Substitutions in a minibinder against a bacterial DUF5329 protein

The target was a bacterial DUF5329 domain-containing protein, with this sequence: MNPFLKLCLFLLLAGFGVQTQAATEVRNEARDIEALIQTVAHLQGATFLRNGSEYTAVKAAEHLRLKWKNAGSRVKTAEQFIDYCATRSSMSGETYRIRLVDGKTVDSAVFLRARLKELRGAPATARPATR

The starting design was an 81-residue minibinder: SLAEAKYARYKINNMILELKFDLDNLDLDSEEGRAKAAEIRAIKAELKAQRSKVKAEKRILYAETGEPPDEDDNNDGEFDQ

A model of the two together, with the target as the first chain:
């Protein structure tokens, strides 16, 4: 991020946006990534499928957090987190999948992209933008 | 280039992380567990080579531009040795 661009953006938000512009609030990509990991951790009863093996929600969330740490500055957005960390194995190229408690199996990336859209399309103003 | 070397290092670290995660689910006394551990050791040797390549690319870039490279990239994706 260009430091002059960052300064200009900060001044606009600091001087005006607190009162009127919750929807233009600087998006916290790390918060969104954390929410995605927590979604995985809280899928109680779901089975996470990787390279023919089955893992619990807690193990899958731990794995995602370690991959995020490994990606470092390469992941700047939640979309990049999904692409780099949650889509497929670097070893096999196989996609990660989730078997939900109703028996339906879905690609982890598809599931997480849908969740990310919910986080961003839901009334994010319900979060304490003014509290 | 430096970017290519850093990407290769990232991919190798990612492979090691995945292999360690797989090893946690294996009996270390089994043939599969021993093979996985040997695979991790071999890939760690490759990681050492790739770390050296990143360092060499940083030296080349510094010699060409006069600007020291960003040191934050030295720890990108590094896990337990």
């Amino acid at each position: 991020m260009n430091p002059f661009l960052k300064l200009c953006l900060f001044l606009l938000l600091a001087g005006f946006g607190v009162q009127t512009q919750a929807a233009t609030e600087v998006r916290n990509e790390a918060r969104d990534i954390e929410a995605l990991i927590q979604t995985v951790a809280h899928l109680q009863g779901a089975t996470f499928l990787r390279n023919g093996s089955e893992y619990t929600a807690v193990k899958a969330a731990e794995h995602l957090r370690l991959k995020w740490k490994n990606a470092g500055s390469r992941v700047k957005t939640a979309e990049q987190f999904i692409d780099y960390c949650a889509t497929r194995s670097s070893m096999s190229g196989e996609t990660y999948r989730i078997r939900l408690v109703d028996g339906k199996t879905v690609d982890s990336a598809v599931f997480l992209r849908a969740r990310l859209k919910e986080l961003r399309g839901a009334p994010a103003t319900a979060r304490p933008a003014t509290r | 280039s430096l970017a290519e070397a850093k990407y290769a290092r990232y991919k190798i670290n990612n492979m090691i992380l995945e292999l360690k995660f797989d090893l946690d689910n294996l009996d270390l006394d089994s043939e599969e567990g021993r093979a996985k551990a040997a695979e991790i050791r071999a890939i760690k040797a490759e990681l050492k080579a790739q770390r050296s390549k990143v360092k060499a690319e940083k030296r080349i870039l510094y010699a060409e531009t006069g600007e020291p490279p960003d040191e934050d990239d030295n720890n990108d994706g590094e896990f337990d040795q």

The site on the target comprised a helical face running from K59 to A71, the strand residues S53 to Y55, the helical residue Y84, and loop residues including R50, N51, R74, S89, S90, M91 and Y96. The binder laid its first helix across this surface, with Y7 and Y10 near target R74, E18 near the middle, and F21, D22 and N25 beside target Y55. All structures and binding changes here were predicted by computer, not measured. Each step was made on the working design, the best so far, and compared with it.

As a result of E18K, predicted affinity fell sharply. The binder's glutamate had formed a salt bridge with target K67 and hydrogen bonds to S89, S90 and the backbone of M91. With lysine, the binder could not be placed reliably. Putting a positive charge beside K67 probably made the loss of this polar network harder to bear.

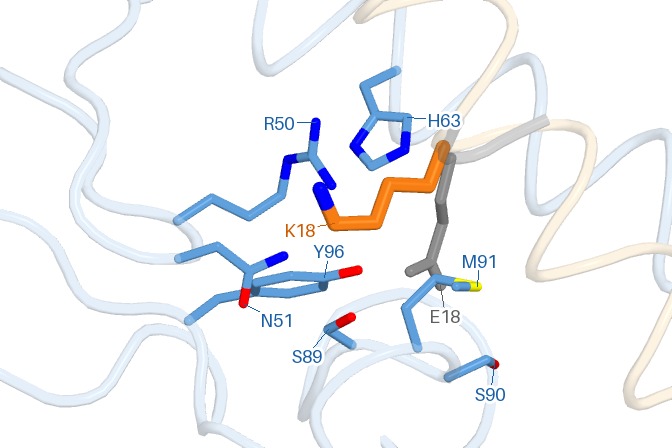
E18K, laid onto the earlier design's pose near target S89, S90 and M91, with the old side chain gray, the new one orange and target residues blue. The close-ups each come from a single predicted structure, whose polar contacts are dashed; only those that persist from model to model count as bonds in the text.

The binder was next changed by E78L, with no net effect on predicted binding. This loop position had made no lasting contact, and leucine only grazed target N70, while binder N14 lost its hydrogen bond to target S90. The substitution was not kept.

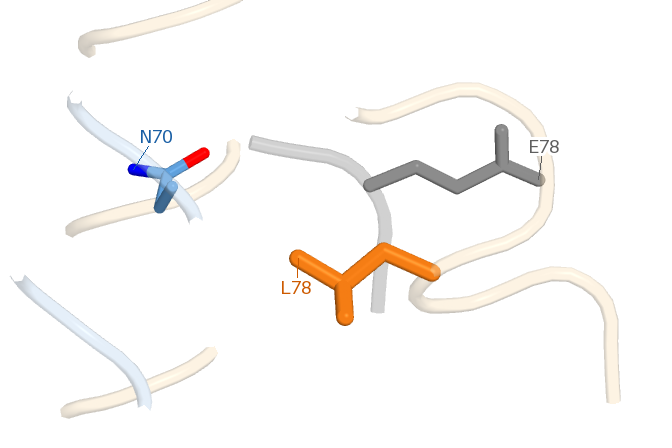
E78L near target N70, with the old binder laid onto the new pose.

M15A proved neutral for predicted binding. In the first helix, alanine still rested against target M91, as methionine had, suggesting that a small side chain sufficed. Binder E18 exchanged its hydrogen bond to the M91 backbone for a backbone hydrogen bond with target R50. Methionine stayed.

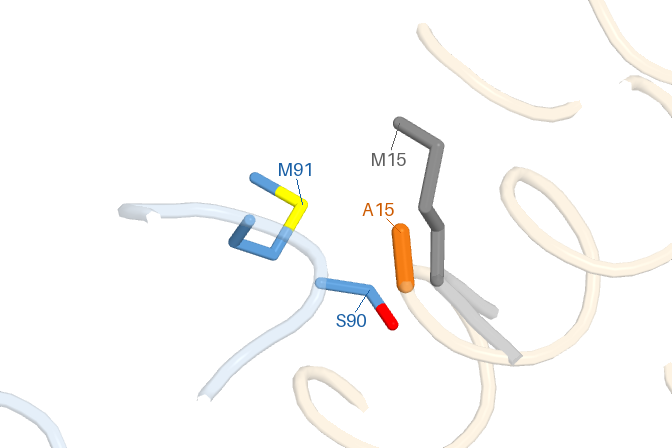
M15A beside target S90 and M91.

With N25Q, predicted affinity increased. Asparagine, at the end of the helix's binding face, had both lain against target Y55 and hydrogen-bonded to it. Glutamine kept only the packing. Its extra methylene may have fitted the ring better, although the contacts did not establish this. N25Q entered the working design.

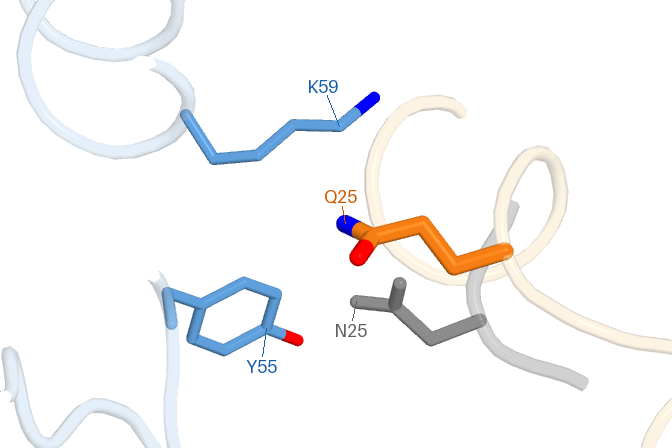
N25Q beside target Y55 and K59.

The next substitution was N14E, and computed binding stayed about level. Glutamate kept this helical position's hydrogen bond to target S90 and added a salt bridge with K67. Binder K11 also bonded to S90, while binder I43 lost contact with target M91. An exposed salt bridge may barely repay the cost of displacing water, and N14 was retained.

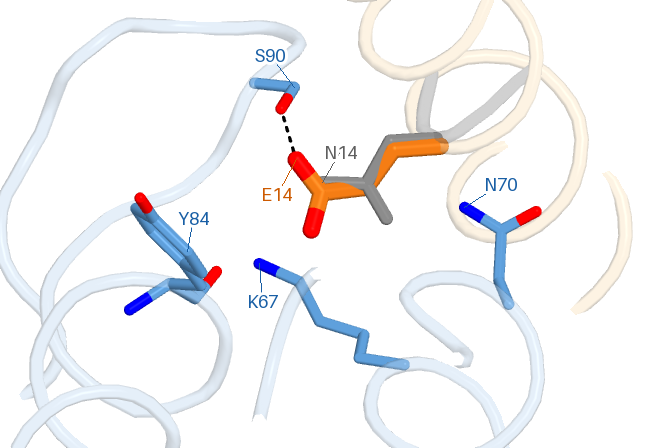
N14E among target K67, N70, Y84 and S90.

N75R was neutral for modelled binding. The loop asparagine had brushed target K69, N70 and R74, whereas arginine found no regular partner. Those light contacts seemed dispensable, and the working design was unchanged.

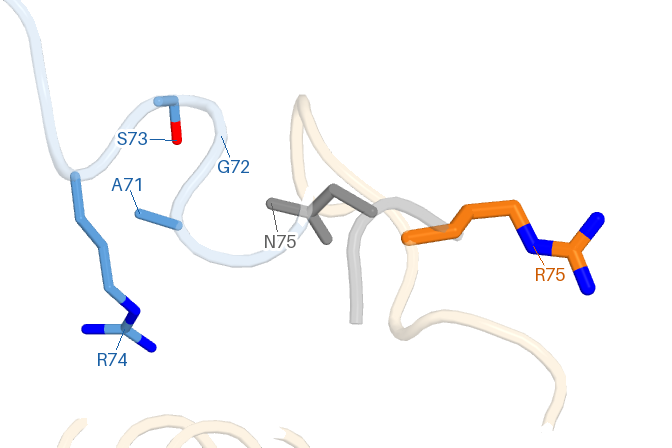
N75R near target residues A71 to R74.

After Q25M + N75Y, predicted affinity held. Methionine gave up the packing against target Y55 and only skimmed E54 and K59. Tyrosine settled against target K69, and new hydrogen bonds joined binder Y10 to target N70 and binder D73 to target S73. A loss at one end may have offset a gain at the other, but neither substitution was tested alone. The pair was set aside.

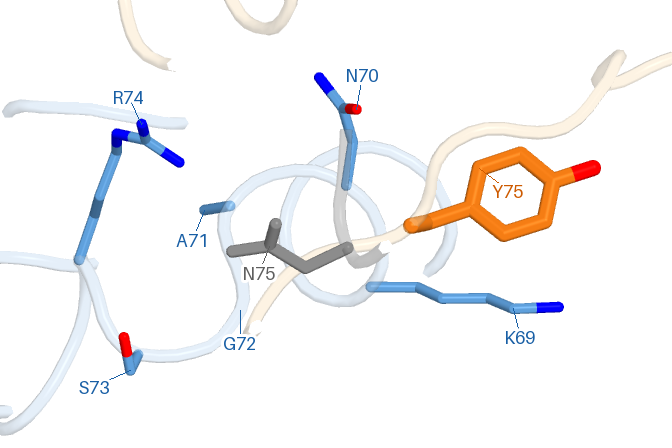
N75Y beside target K69, N70 and R74.

The binder was then changed by M15L, and predicted binding was impaired. Methionine now touched both target S90 and M91, but leucine reached only M91. Binder I43 also lost M91, while E18 gained contact with target R50. Since alanine had been tolerated, the trouble was more plausibly leucine's branched shape than its shorter reach. M15 remained.

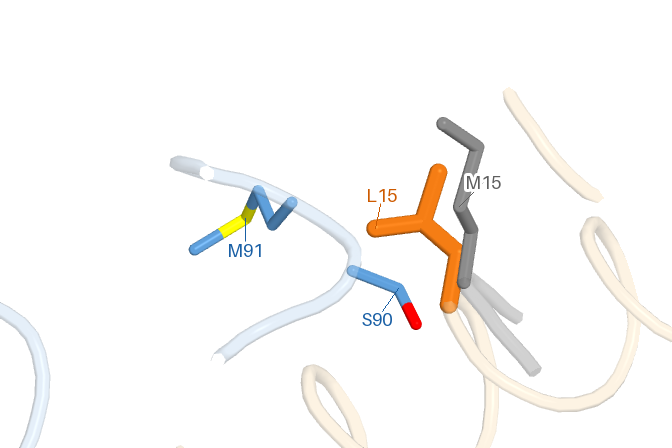
M15L beside target S90 and M91.

N14W + D76Y was a heavy loss for predicted binding. N14 had been hydrogen-bonded to target S90, while D76 lay in a loop without a consistent partner. The variant yielded no trustworthy bound structure and was dropped. Crowding by tryptophan at a close polar contact was a plausible cause, but the two substitutions were not separated.

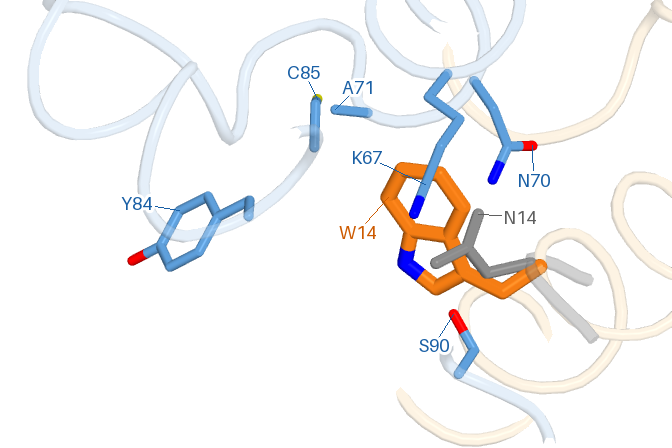
N14W among target K67, N70, Y84 and S90.

As a result of E18M, predicted affinity dropped steeply. In the working design, the glutamate paired with target K67 and hydrogen-bonded to S89, Y96 and the S90 backbone. Methionine, similar in size but uncharged, left the binder's placement uncertain. Taken with E18K, this suggested that the site needed the carboxylate itself, beyond merely disfavoring a positive charge. E18 stayed.

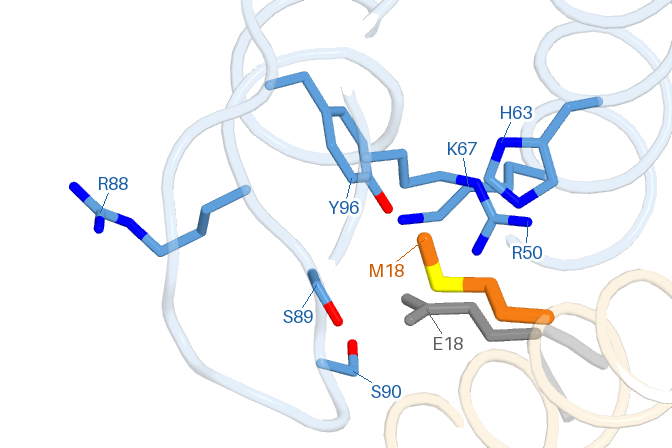
E18M, laid onto the earlier design's pose near target K67, S89, S90 and Y96.

The following step introduced L17W, which weakened computed binding. Leucine had nestled against L66, K67 and N70 on the target's helix. Tryptophan kept L66 and N70 but lost K67, and binder N13 gained a hydrogen bond to N70. The large, rigid ring may have fitted poorly between the helices, and it was not adopted.

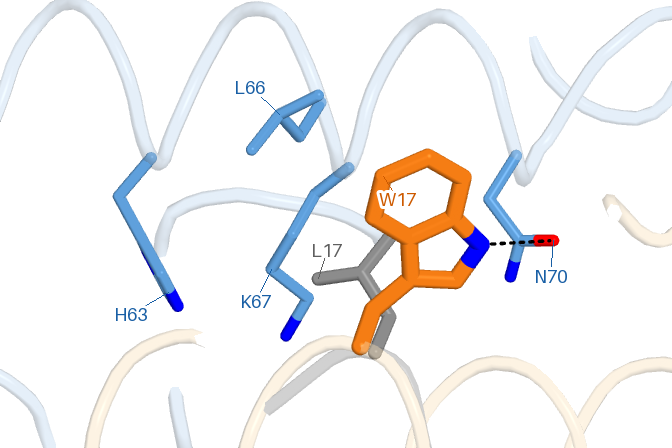
L17W facing target H63, L66, K67 and N70.

L17N counted as neutral for predicted binding. Asparagine touched only target L66. Binder F21 lost target Y55 and K59, and I43 lost M91, but hydrogen bonds appeared from binder Y10 to target N70 and from Q25 to the target's E54 backbone. Because asparagine also lacked the K67 contact, bulk seemed the likelier explanation for tryptophan's cost. Leucine was retained.

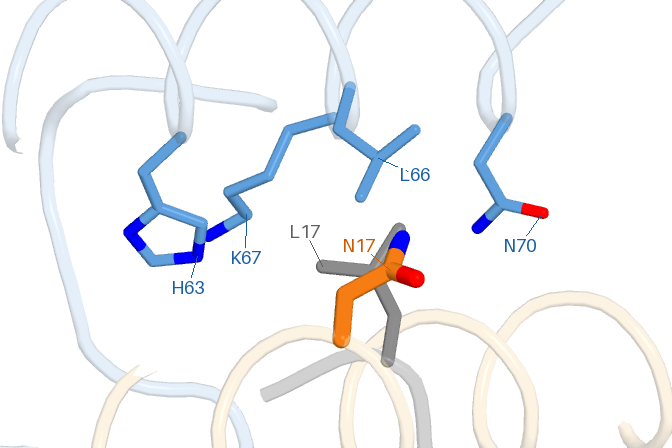
L17N facing target H63, L66, K67 and N70.

With Y7W, predicted affinity was essentially unchanged. Near the start of the helix, tyrosine had made only glancing contact with target R74, while tryptophan lay against both R74 and Y84. Aromatic rings often pair well with arginine, but added contact at this edge brought no evident benefit, so Y7 stayed.

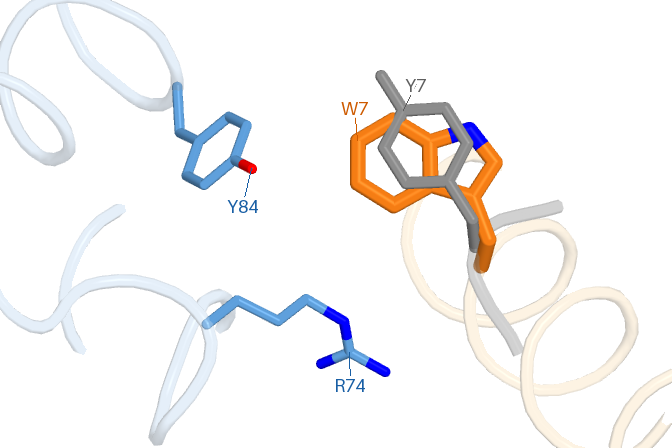
Y7W beside target R74 and Y84.

The binder was next changed by K11I + N75R, and predicted binding was enhanced. Isoleucine, in the first helix, merely brushed target S90, as lysine had. Arginine again gave up the loop's light contacts. N75R alone had been neutral on the same working design, which pointed to K11I, either by itself or in concert with it. The contacts did not explain the gain, though removing a positive charge may have suited a site bearing K67 and R74. Both substitutions were carried forward.

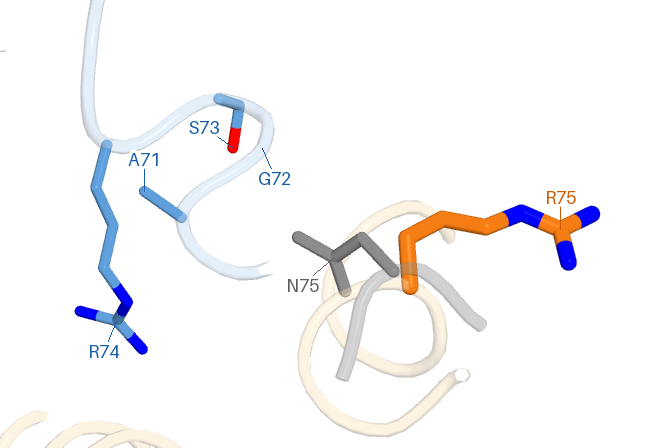
N75R near target residues A71 to R74.

I16H was neutral for modelled binding. Although it lay in the binding helix, position 16 engaged the target with neither side chain. Binder N13 gained contact with target N70, including a hydrogen bond, and F21 reached target E62, without a net benefit. Isoleucine was kept.

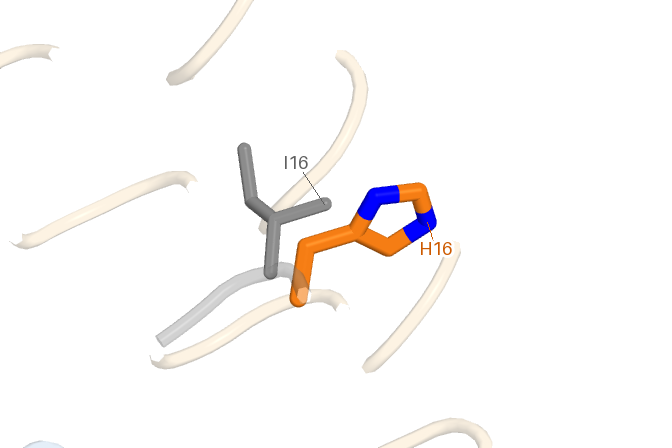
I16H, with no target residue close enough to be drawn.

As a result of I43K, predicted affinity rose. This position in the binder's second helix no longer touched the target consistently, and lysine did not either. In the first helix, however, L17 gained target H63 and F21 gained E62. The effect was presumably indirect, perhaps a small shift in how that helix was seated, since the E62 contact had not been enough in the previous step. I43K joined the working design.

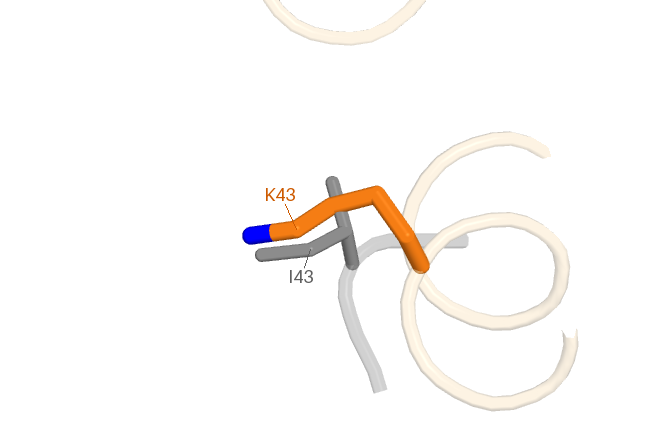
I43K, with no target residue close enough to be drawn.

The binder then received D22E, which strengthened computed binding. Aspartate, in the first helix, had formed a salt bridge with target R50 and a hydrogen bond to Y55. Glutamate exchanged these for a hydrogen bond to N51. The contacts alone did not account for the improvement, but glutamate keeps the charge, reaches farther and generally suits a helix better than aspartate. D22E was carried forward.

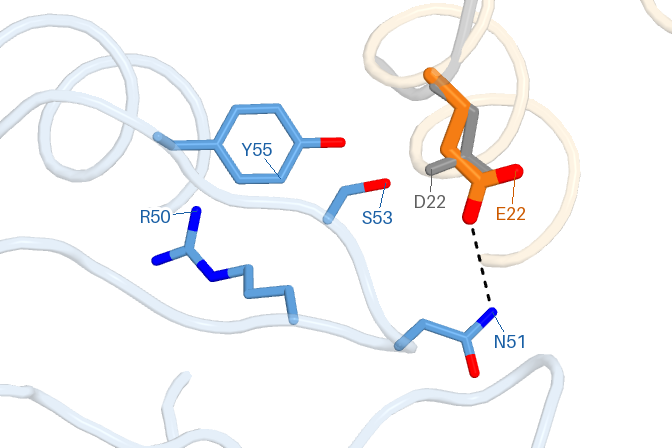
D22E among target R50, N51, S53 and Y55.

Y7P was a setback for predicted binding. Proline lost tyrosine's slight contact with target R74. Binder K6 also lost its backbone hydrogen bond to R74, and binder D24 its salt bridge with target K59, despite new hydrogen bonds from binder Y10 to target N70 and binder E71 to target S73. Proline cannot donate a backbone hydrogen bond and may have distorted the helix, which would explain why it fared worse than tryptophan. Y7 was retained.

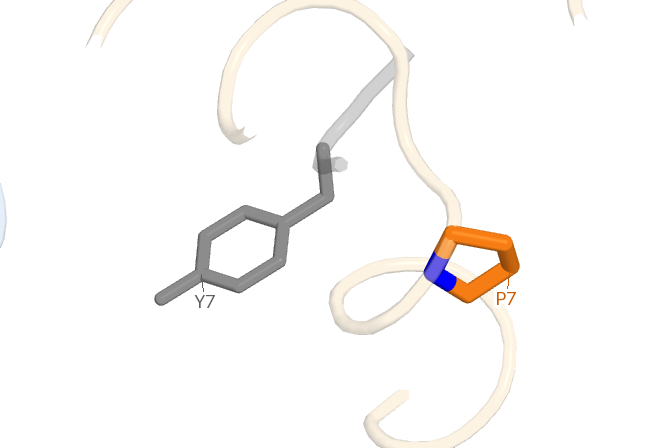
Y7P, with the old binder laid onto the new pose and no target residue close enough to be drawn.

The best design overall carried K11I + D22E + N25Q + I43K + N75R. It was predicted to bind far better than the starting design, with a confidently modelled interface. Its sequence was: SLAEAKYARYIINNMILELKFELDQLDLDSEEGRAKAAEIRAKKAELKAQRSKVKAEKRILYAETGEPPDEDDNRDGEFDQ

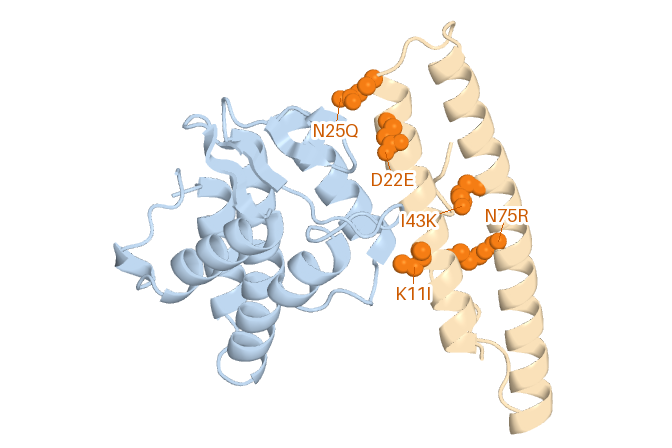
The final complex, with the target pale blue, the binder pale orange and the side chains that differ from the start shown as orange spheres.

For this target, the predictions favored an unbroken helix with glutamate at binder position 18, facing the target's S89 to M91 loop. In the final model E18 kept its hydrogen bond to S89, though not the earlier salt bridge with K67. Aromatic residues flanked it, with Y10 against target N70, A71, R74 and Y84, and F21 against Y55, K59, E62, H63 and L66. Neither was substituted, so their importance was inferred from contacts alone.

Between them, the predictions favored a modestly sized residue at 17 against target L66, a polar one at 14 to bond with S90, and methionine or alanine at 15, which lay with L19 against target M91. Toward the end of the helix they favored the longer polar side chains, E22 for target N51 and Q25 for Y55 and the E54 backbone, with D24 pairing with K59. Away from close contact, they favored K43 and the combination of I11 and R75.

The predictions argued against lysine or methionine at 18, tryptophan at 17, leucine at 15, proline at 7, and N14W + D76Y as a pair. Extra contacts at the edges of the site were not in themselves enough to improve predicted binding.